# Reshaping a minibinder for a Chloroflexota transcriptional repressor

The target was a transcriptional repressor from a Chloroflexota bacterium: MVETPTQAALQQTGVRLTPQRLAIAGLLSQTGKEASAQEVYDRVRRRHPYIGRATVFRSLDRLVAAGLAQRLERPGHVSAYVWCEPGHHHHLICTTCRNVEDLGEDAVAPLAASIAHERGFRVDHATLDFYGECRNCSSRHGRGKPVATRKRKELTNRASR

The starting design was a 90-residue minibinder: GKRFRIRITFRPVVNGVETVQIEEFEVDESELPFTVDVEVDGIIIRITIELESENSLDLDYEFLNATEEEMTKLFPNGMNDEEIEPLSSQ

Structure prediction before any mutation:
């Protein structure tokens, strides 16, 4: 059986590789979106009904502790999770469709250099997440009215990748 | 070292009837990782309990003699609930 990128990442971090963890990590890594623990559980149980809710929640926390996922906070104190491979610490998160794009170190490096220069602070690492609206969602929203004086269309989540 | 009480409630469905099987363990932190095999309706489930942080445990489950399809038939509504209680004493 060919080892998947997700399986390889799990093995590199020393996270114990179980069928349940592989299923949960695979779902999170393949979606390209942030997801709450409940959303992950709802999807996981469709294929693996035997996996309990506690297992899903613990597995997500374990992935965060291993540096393979990042915990985010949605409004209302709801935790969400995004897959975060080693070396990929910065993200653009669309709050409309929940799509997540990686933002490379070269985009962040000028800020780190500026801080080091201005403050004399050595930056060993950084984690930066930007929340906003992706191009696809902005295009749909921008086709609406400039001023909402009437009943408004509901924005739809269109994940195109 | 710190001691923990772990209570795992399995909810197998056998012949269309959901039943309850409770497995309870009391472990000292020095005994971790702790591994035990339990049998639920003929299926052997290996439980591994590890210390994750000062006050928390991590639990893993392996099915030693069953396919996913067999596990799904036995646990169509989820395999288990967990309760972990640190024990304190004077």
């Amino acid at each position: 059986m060919v080892e998947t990128p997700t399986q390889a990442a799990l093995q590199q971090t020393g996270v114990r590789l179980t069928p349940q963890r592989l299923a949960i990590a695979g779902l999170l890594s393949q979606t390209g979106k942030e997801a709450s623990a409940q959303e992950v559980y709802d999807r996981v149980r469709r294929r693996h009904p035997y996996i309990g809710r506690a297992t899903v929640f613990r597995s997500l926390d374990r992935l965060v502790a291993a540096g393979l996922a990042q915990r985010l906070e949605r409004p209302g104190h709801v935790s969400a999770y995004v897959w975060c491979e080693p070396g990929h610490h910065h993200h653009l998160i669309c709050t409309t469709c929940r799509n997540v794009e990686d933002l490379g170190e070269d985009a962040v490096a000028p800020l780190a250099a500026s801080i080091a220069h201005e403050r004399g602070f050595r930056v060993d690492h950084a984690t930066l997440d930007f929340y906003g609206e992706c191009r696809n969602c902005s295009s749909r929203h921008g086709r609406g009215k400039p001023v909402a004086t009437r009943k408004r269309k509901e924005l739809t989540n269109r994940a195109s990748r | 070292g710190k001691r923990f009480r772990i209570r795992i409630t399995f909810r197998p469905v056998v012949n269309g009837v959901e039943t309850v099987q409770i497995e309870e363990f009391e472990v000292d932190e020095s005994e971790l990782p702790f591994t035990v095999d339990v049998e639920v309706d003929g299926i052997i489930i290996r439980i591994t309990i590890e210390l994750e942080s000062e006050n928390s445990l991590d639990l893993d489950y392996e099915f030693l003699n069953a396919t996913e399809e067999e596990m799904t038939k036995l646990f169509p509504n989820g395999m288990n609930d967990e309760e972990i209680e640190p024990l304190s004493s004077q």

The site combined a basic patch, formed by target Arg16, Arg21, Arg58 and Arg62, with a loop carrying target Pro49 and Tyr50. The binder's fifth strand met the arginines with Asp58, Asp60 and Glu62, while its Phe63, Met71 and Phe75 gathered around target Tyr50.

Every structure and outcome here was computed, and none was measured in an experiment. Each round placed mutations in the working design, meaning the best binder so far, and compared the variant with it.

## The arginine patch and the Tyr50 loop

Round 1 combined Asp58→Tyr and Pro76→Tyr, and computed binding went down sharply. Binder Asp58 had formed salt bridges with target Arg21 and Arg62, whereas Pro76 had only grazed target Pro49. The variant could not be placed reliably on the target. Losing a negative charge between arginines was a plausible cause, although the mutations were not tested separately.

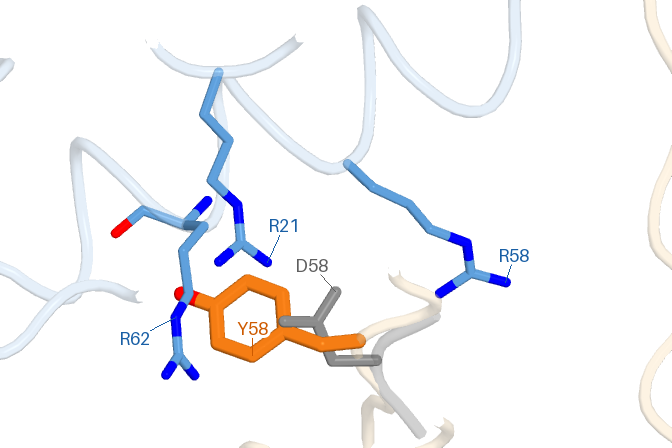
Asp58→Tyr overlaid on the earlier pose near target Arg21, Arg58 and Arg62, with the old side chain gray, the new one orange and target residues blue. Here and below, any dashes link polar atoms that lie close in one sampled model; only those that persist from model to model count as bonds in the text.

Round 2 tried Met71→Thr and Gly78→Asp, giving a much poorer predicted binder. Met71 had rested against target Tyr50, and Gly78 had shared a backbone hydrogen bond with target Pro49. No dependable pose emerged. Threonine has less reach than methionine, and aspartate allows fewer backbone shapes than glycine, so either could have disturbed the fit to this loop.

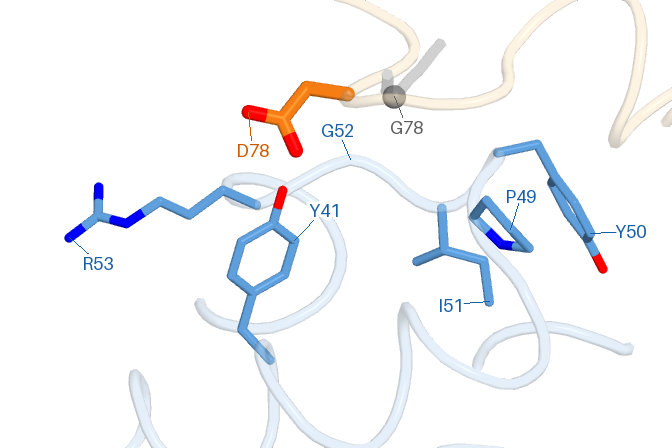
Gly78→Asp overlaid on the earlier pose beside target Tyr41, Pro49, Tyr50 and Arg53.

In round 3, Asn77→Tyr and Ile84→Met left predicted binding about the same. Binder position 77 brushed target Pro49 with either side chain, and position 84 lost only a marginal contact with target Arg58. Neither new side chain found a substantial partner, and the starting design stayed in place.

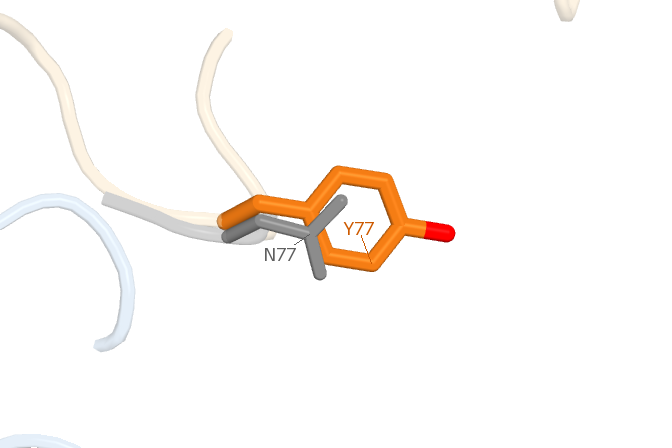
Asn77→Tyr, with no target residue near enough to be drawn.

Round 4 introduced Glu52→Met and Asp60→Ile, and the variant was predicted to bind better. Glu52 had hardly reached target Arg62, but Met52 lay against target Asp61, Arg62 and Ala65. Asp60 had formed salt bridges with target Arg16 and Arg21 and touched Thr18, whereas Ile60 simply packed against Arg16. Binder Glu50 and Leu59 also gained packing against target Arg16 and Arg58, respectively.

Arginine has a hydrocarbon stem as well as a charged tip, which may explain why nonpolar side chains suited a basic surface. Both mutations entered the working design, with their separate contributions unknown.

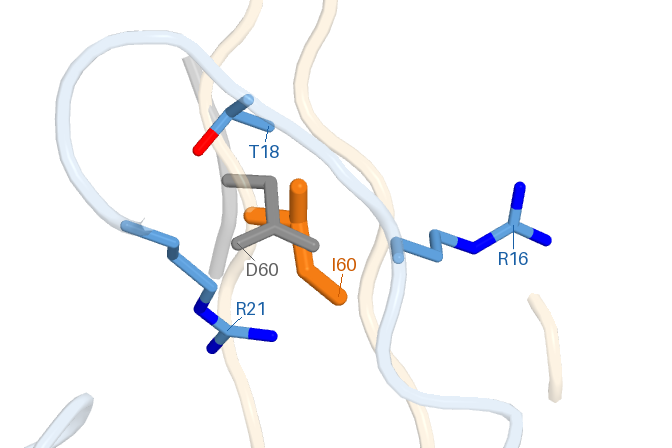
Asp60→Ile beside target Arg16, Thr18 and Arg21.

## The fifth strand and its neighbors

For round 5, the mutations were Ser56→Asp, Phe63→Pro and Glu82→Asp, and the predicted effect was negative. Binder position 56 made no lasting contact before or after. Pro63 gave up the phenylalanine's packing against target Tyr50 and only skimmed Gln20. Asp82 kept the salt bridge to target Arg58 but lost contact with Ala54, and binder Glu50 came away from target Arg16. Reduced packing might have mattered, but no single mutation could be blamed.

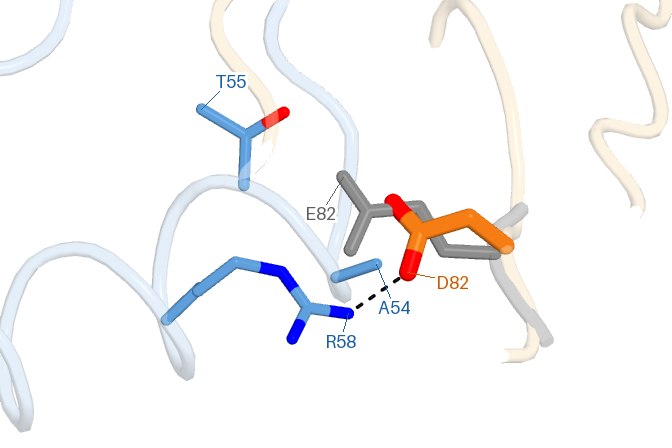
Glu82→Asp near target Ala54, Thr55 and Arg58.

Round 6 joined Phe4→Tyr to Ser56→Asp and Phe63→Pro, and computed binding went down. Binder position 4 stayed out of the interface, Pro63 had no stable partner, and Glu50 again left target Arg16. New salt bridges, from binder Asp56 to target Arg62 and from binder Glu62 to target Arg16, evidently did not compensate. Added charge pairs were no guarantee of improvement.

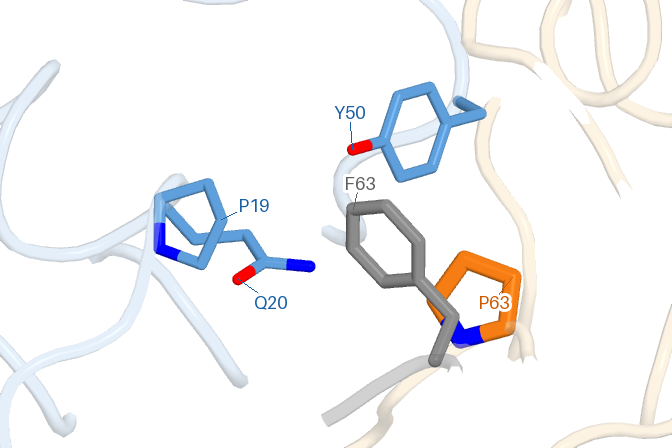
Phe63→Pro with target Pro19, Gln20 and Tyr50.

With Asp58→Glu, Leu59→Trp and Ile84→Thr, the round 7 variant was predicted to bind far worse. Glu58 touched target Arg21 and Arg62 but kept a salt bridge only to Arg21. Trp59 lay against target Arg58 as leucine had, while Thr84 lost a faint contact there. Binder Ile60 gained target Thr18, but binder Glu50 and Glu82 lost their packing against target Arg16 and Ala54. The longer acid at position 58 may have fitted poorly despite its unchanged charge, though the bulky tryptophan was also a suspect.

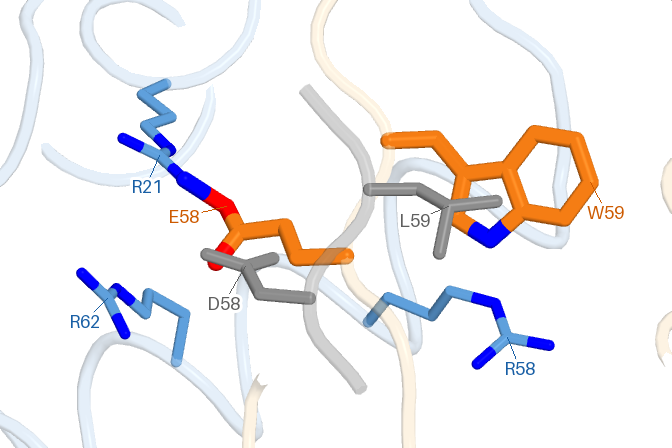
Asp58→Glu and Leu59→Trp among target Arg21, Arg58 and Arg62.

Round 8 brought Asp58→Asn, Phe63→Tyr and Met79→Ile, with a strongly negative predicted effect. The old residues had engaged both the target's arginines and its Tyr50, and the new complex was too uncertain to read. Asparagine is about the size of aspartate but cannot form salt bridges, so lost charge was one reasonable explanation.

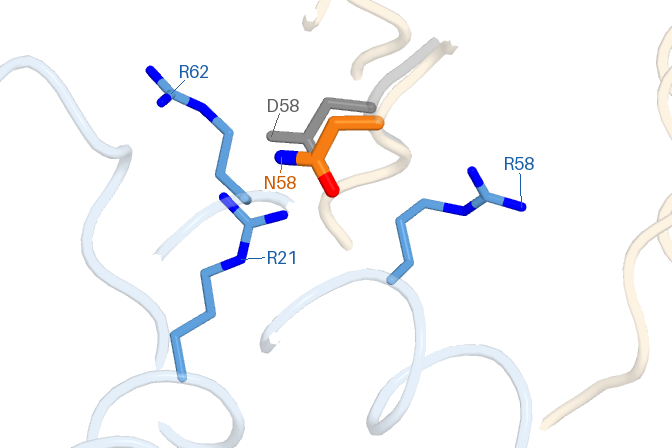
Asp58→Asn overlaid on the earlier pose near target Arg21, Arg58 and Arg62.

Round 9 tested Tyr61→Leu, Met71→Gln and Pro76→Phe, and computed binding fell steeply. Tyr61 had made a backbone hydrogen bond to target Gln20, Met71 had packed against target Tyr50, and Pro76 had sat at the edge of target Pro49. With no trustworthy pose, the cause remained open, although polar glutamine may have been a poor substitute for methionine against an aromatic ring.

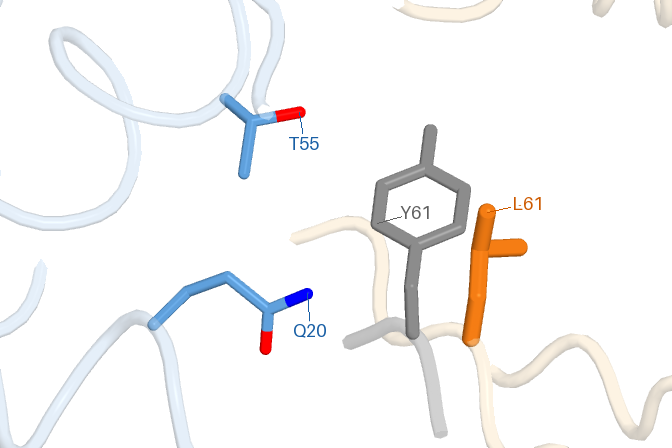
Tyr61→Leu near target Gln20 and Thr55.

Asp58→Ser, Met71→Ala and Glu82→Asn made the round 10 variant a far poorer predicted binder. The mutations removed acids that had paired with target Arg21, Arg62 and Arg58, and trimmed a side chain that had covered target Tyr50. No convincing complex was obtained, perhaps because several parts of the interface were weakened together.

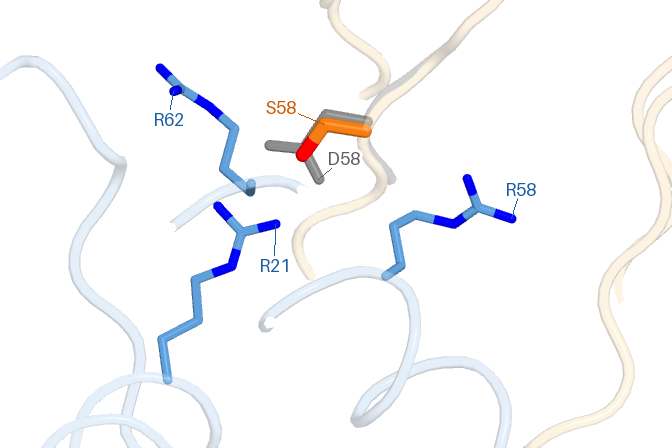
Asp58→Ser overlaid on the earlier pose beside target Arg21, Arg58 and Arg62.

Round 11 combined Val20→Thr, Leu59→Ile and Glu82→Asp, and computed binding went up. Binder position 20 remained outside the interface, Ile59 kept the packing against target Arg58, and Asp82 kept its salt bridge to that arginine while losing target Ala54. Binder Glu50 lost its packing against target Arg16, and binder Leu57 its backbone hydrogen bond to target Arg58.

These contacts did not explain the gain, though isoleucine's preference for strands might have helped. All three mutations were carried into the working design. Glu82→Asp had also appeared in round 5, a reminder that a set of mutations can fare badly without ruling out each member.

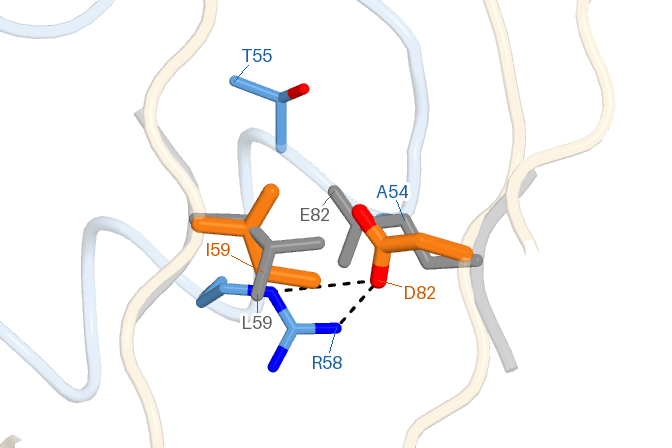
Glu82→Asp and Leu59→Ile with target Ala54, Thr55 and Arg58.

## Around target Gln20 and Tyr50

In round 12, Lys2→Arg, Phe25→Tyr and Phe63→Pro had an essentially neutral predicted effect. Binder positions 2 and 25 had no regular contact with the target. Phe63 had by now packed against target Gln20 and Tyr50, while Pro63 merely grazed Gln20. The ring therefore seemed dispensable in this background, but the working design was left unchanged.

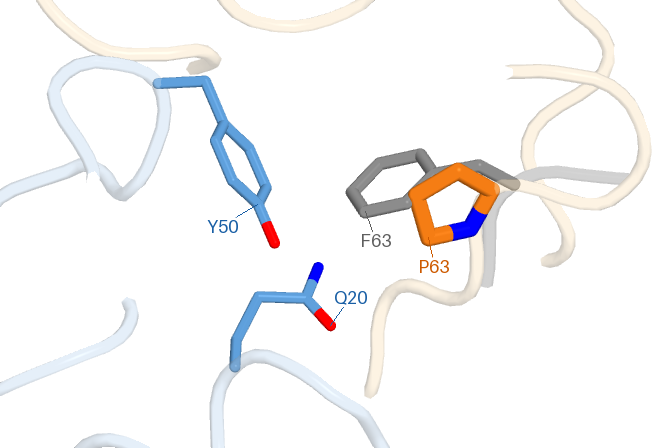
Phe63→Pro beside target Gln20 and Tyr50.

Round 13 tried Phe25→Tyr, Ser56→Asp and Met79→Arg, and the variant was predicted to bind worse. Met79 had shared a backbone hydrogen bond with target Tyr50, whereas Arg79 only brushed target Tyr41 and Pro49. Tyr25 stayed clear of the target, and Asp56 gained a salt bridge to target Arg62.

The binder also shifted. Its Glu50 paired with target Arg21, its Ile59 made a backbone hydrogen bond to target Gln20, and its Ile60 moved from target Arg16 to Thr18. Binder Met52 and Glu68 lost their packing against target Asp61 and Tyr50, respectively. This mix of gains and losses offered no clear explanation.

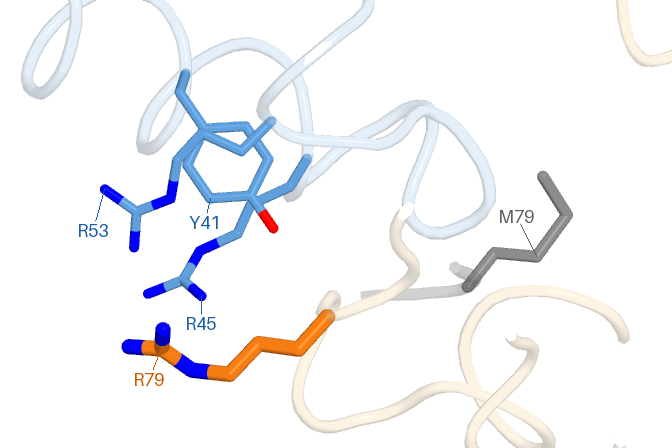
Met79→Arg near target Tyr41, Arg45 and Arg53, with the old binder overlaid on the new pose.

Round 14 used Phe25→Tyr, Phe63→Pro and Met79→Arg, and the predicted effect was positive. Pro63 packed against target Tyr50, Arg79 traded the backbone bond to Tyr50 for a light touch on target Tyr41, and Tyr25 still had no partner. The pose shifted, again linking binder Glu50, Ile59 and Ile60 to target Arg21, Gln20 and Thr18, respectively. Binder Met52, Ile59 and Ile60 gave up packing against target Asp61, Arg58 and Arg16.

Arg79 probably encouraged the move, since the other two mutations had not produced it in round 12. Yet round 13 had moved similarly, so the benefit seemed to depend on having Pro63, keeping Ser56, or both. This variant became the working design.

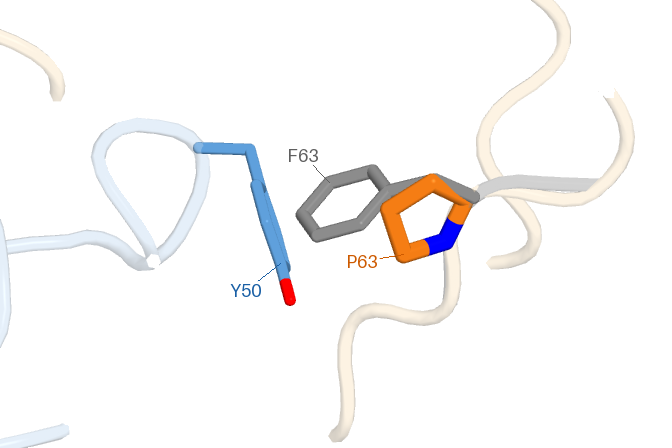
Phe63→Pro beside target Tyr50, with the old binder overlaid on the new pose.

## Along the target helix from Ala54 to Arg62

Round 15 introduced Asp58→Arg, Glu68→Pro and Phe75→Leu, and computed binding dropped greatly. Binder Glu68 had formed a salt bridge with target Arg47, and Phe75 had covered target Pro49 and Tyr50. No reliable pose was found. An arginine replacing binder Asp58 would be expected to repel target Arg21 and Arg62, though proline in the binder's helix or the lost aromatic ring could also have contributed.

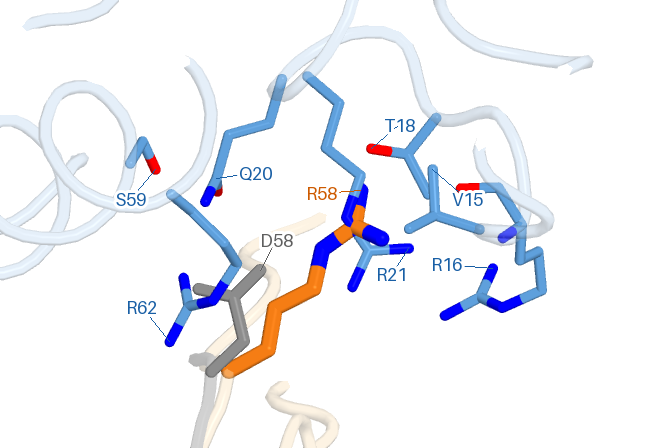
Asp58→Arg overlaid on the earlier pose near target Arg16, Gln20, Arg21 and Arg62.

Round 16 restored two starting residues through Pro63→Phe and Asp82→Glu, giving a much poorer predicted binder. Asp82 had nestled against target Gly52 and Thr55, hydrogen bonding to the threonine's backbone and side chain. Glu82 kept the salt bridge to target Arg58 but packed against Ala54 instead, while Phe63 still met target Tyr50.

The pose shifted, recovering several older contacts and losing those that binder Glu50, Ile59 and Ile60 had gained in round 14. Both restored residues had served in earlier working designs, so their value apparently depended on the surrounding sequence.

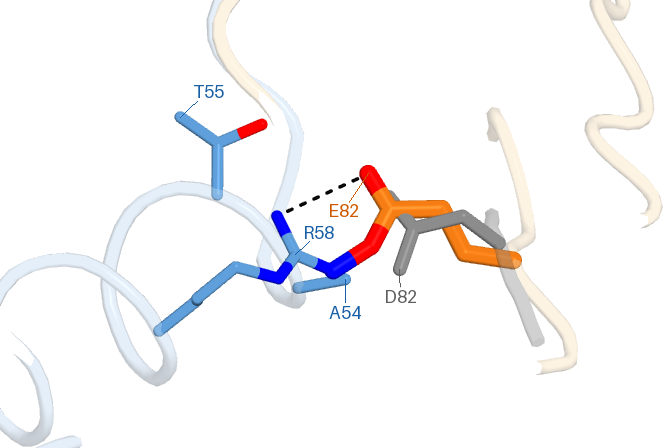
Asp82→Glu near target Ala54, Thr55 and Arg58, with the old binder overlaid on the new pose.

With Asp58→Trp, Pro63→Tyr and Asn80→Thr, the round 17 variant was predicted to bind far worse. Asp58 had bridged target Arg21 and Arg62, Pro63 had touched target Tyr50, and Asn80 had hydrogen bonded to the target backbone at Pro49, Tyr50 and Arg53. The new contacts could not be modelled with confidence. A large neutral ring in place of the aspartate was a likely problem, though not an isolated one.

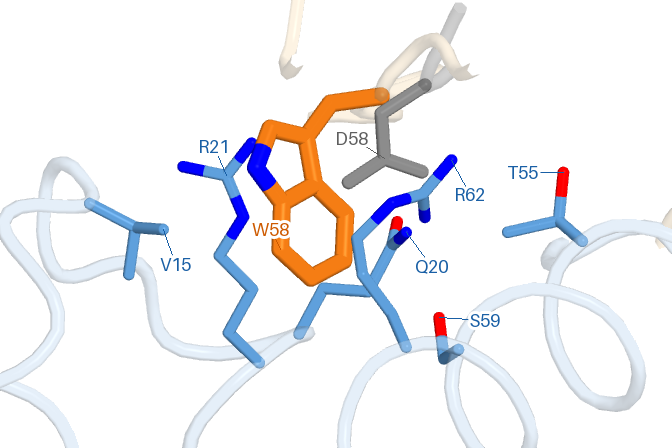
Asp58→Trp overlaid on the earlier pose among target Gln20, Arg21, Ser59 and Arg62.

## The interface as a whole

The best design was the one from round 14, a far better predicted binder than the start, with a confidently modelled interface. It carried Val20→Thr, Phe25→Tyr, Glu52→Met, Leu59→Ile, Asp60→Ile, Phe63→Pro, Met79→Arg and Glu82→Asp.

Its sequence was: GKRFRIRITFRPVVNGVETTQIEEYEVDESELPFTVDVEVDGIIIRITIELMSENSLDIIYEPLNATEEEMTKLFPNGRNDDEIEPLSSQ

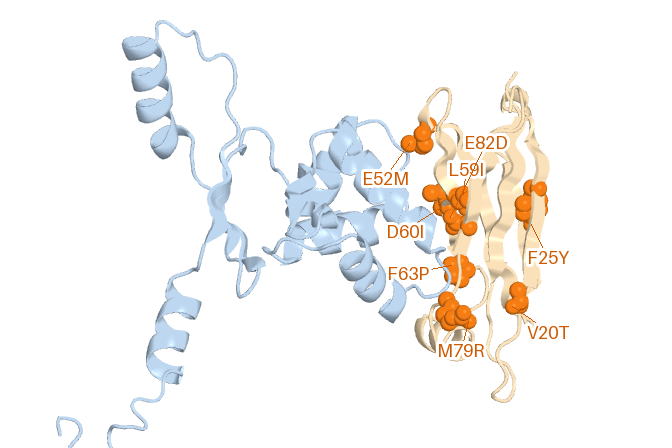
The final complex, with the target pale blue, the binder pale orange and side chains that differ from the start shown as orange spheres.

At the arginine patch, the predictions favored well-placed acids beside nonpolar side chains. Binder Asp58 paired with target Arg21 and Arg62, and binder Glu50 with target Arg16 and Arg21, while the binder's Met52 and Ile60 supplied packing. Backbone hydrogen bonds tied binder Leu57 to target Arg62, and binder Ile59 and Tyr61 to target Gln20. In the final pose, a short acid at binder position 82 suited target Thr55 and Arg58.

Around target Tyr50, they favored a largely hydrophobic cradle of binder Tyr61, Pro63, Met71 and Phe75, with binder Gly78 and Asn80 making hydrogen bonds nearby. Pro63 was part of a gain only in the company of Arg79 and Asp82.

The predictions weighed most consistently against replacing binder Asp58, even with glutamate. They also disfavored variants with a small or polar residue at binder position 71, or with aspartate at 56. Because these mutations always came with others, each warning rested on a recurring pattern and not on an isolated test.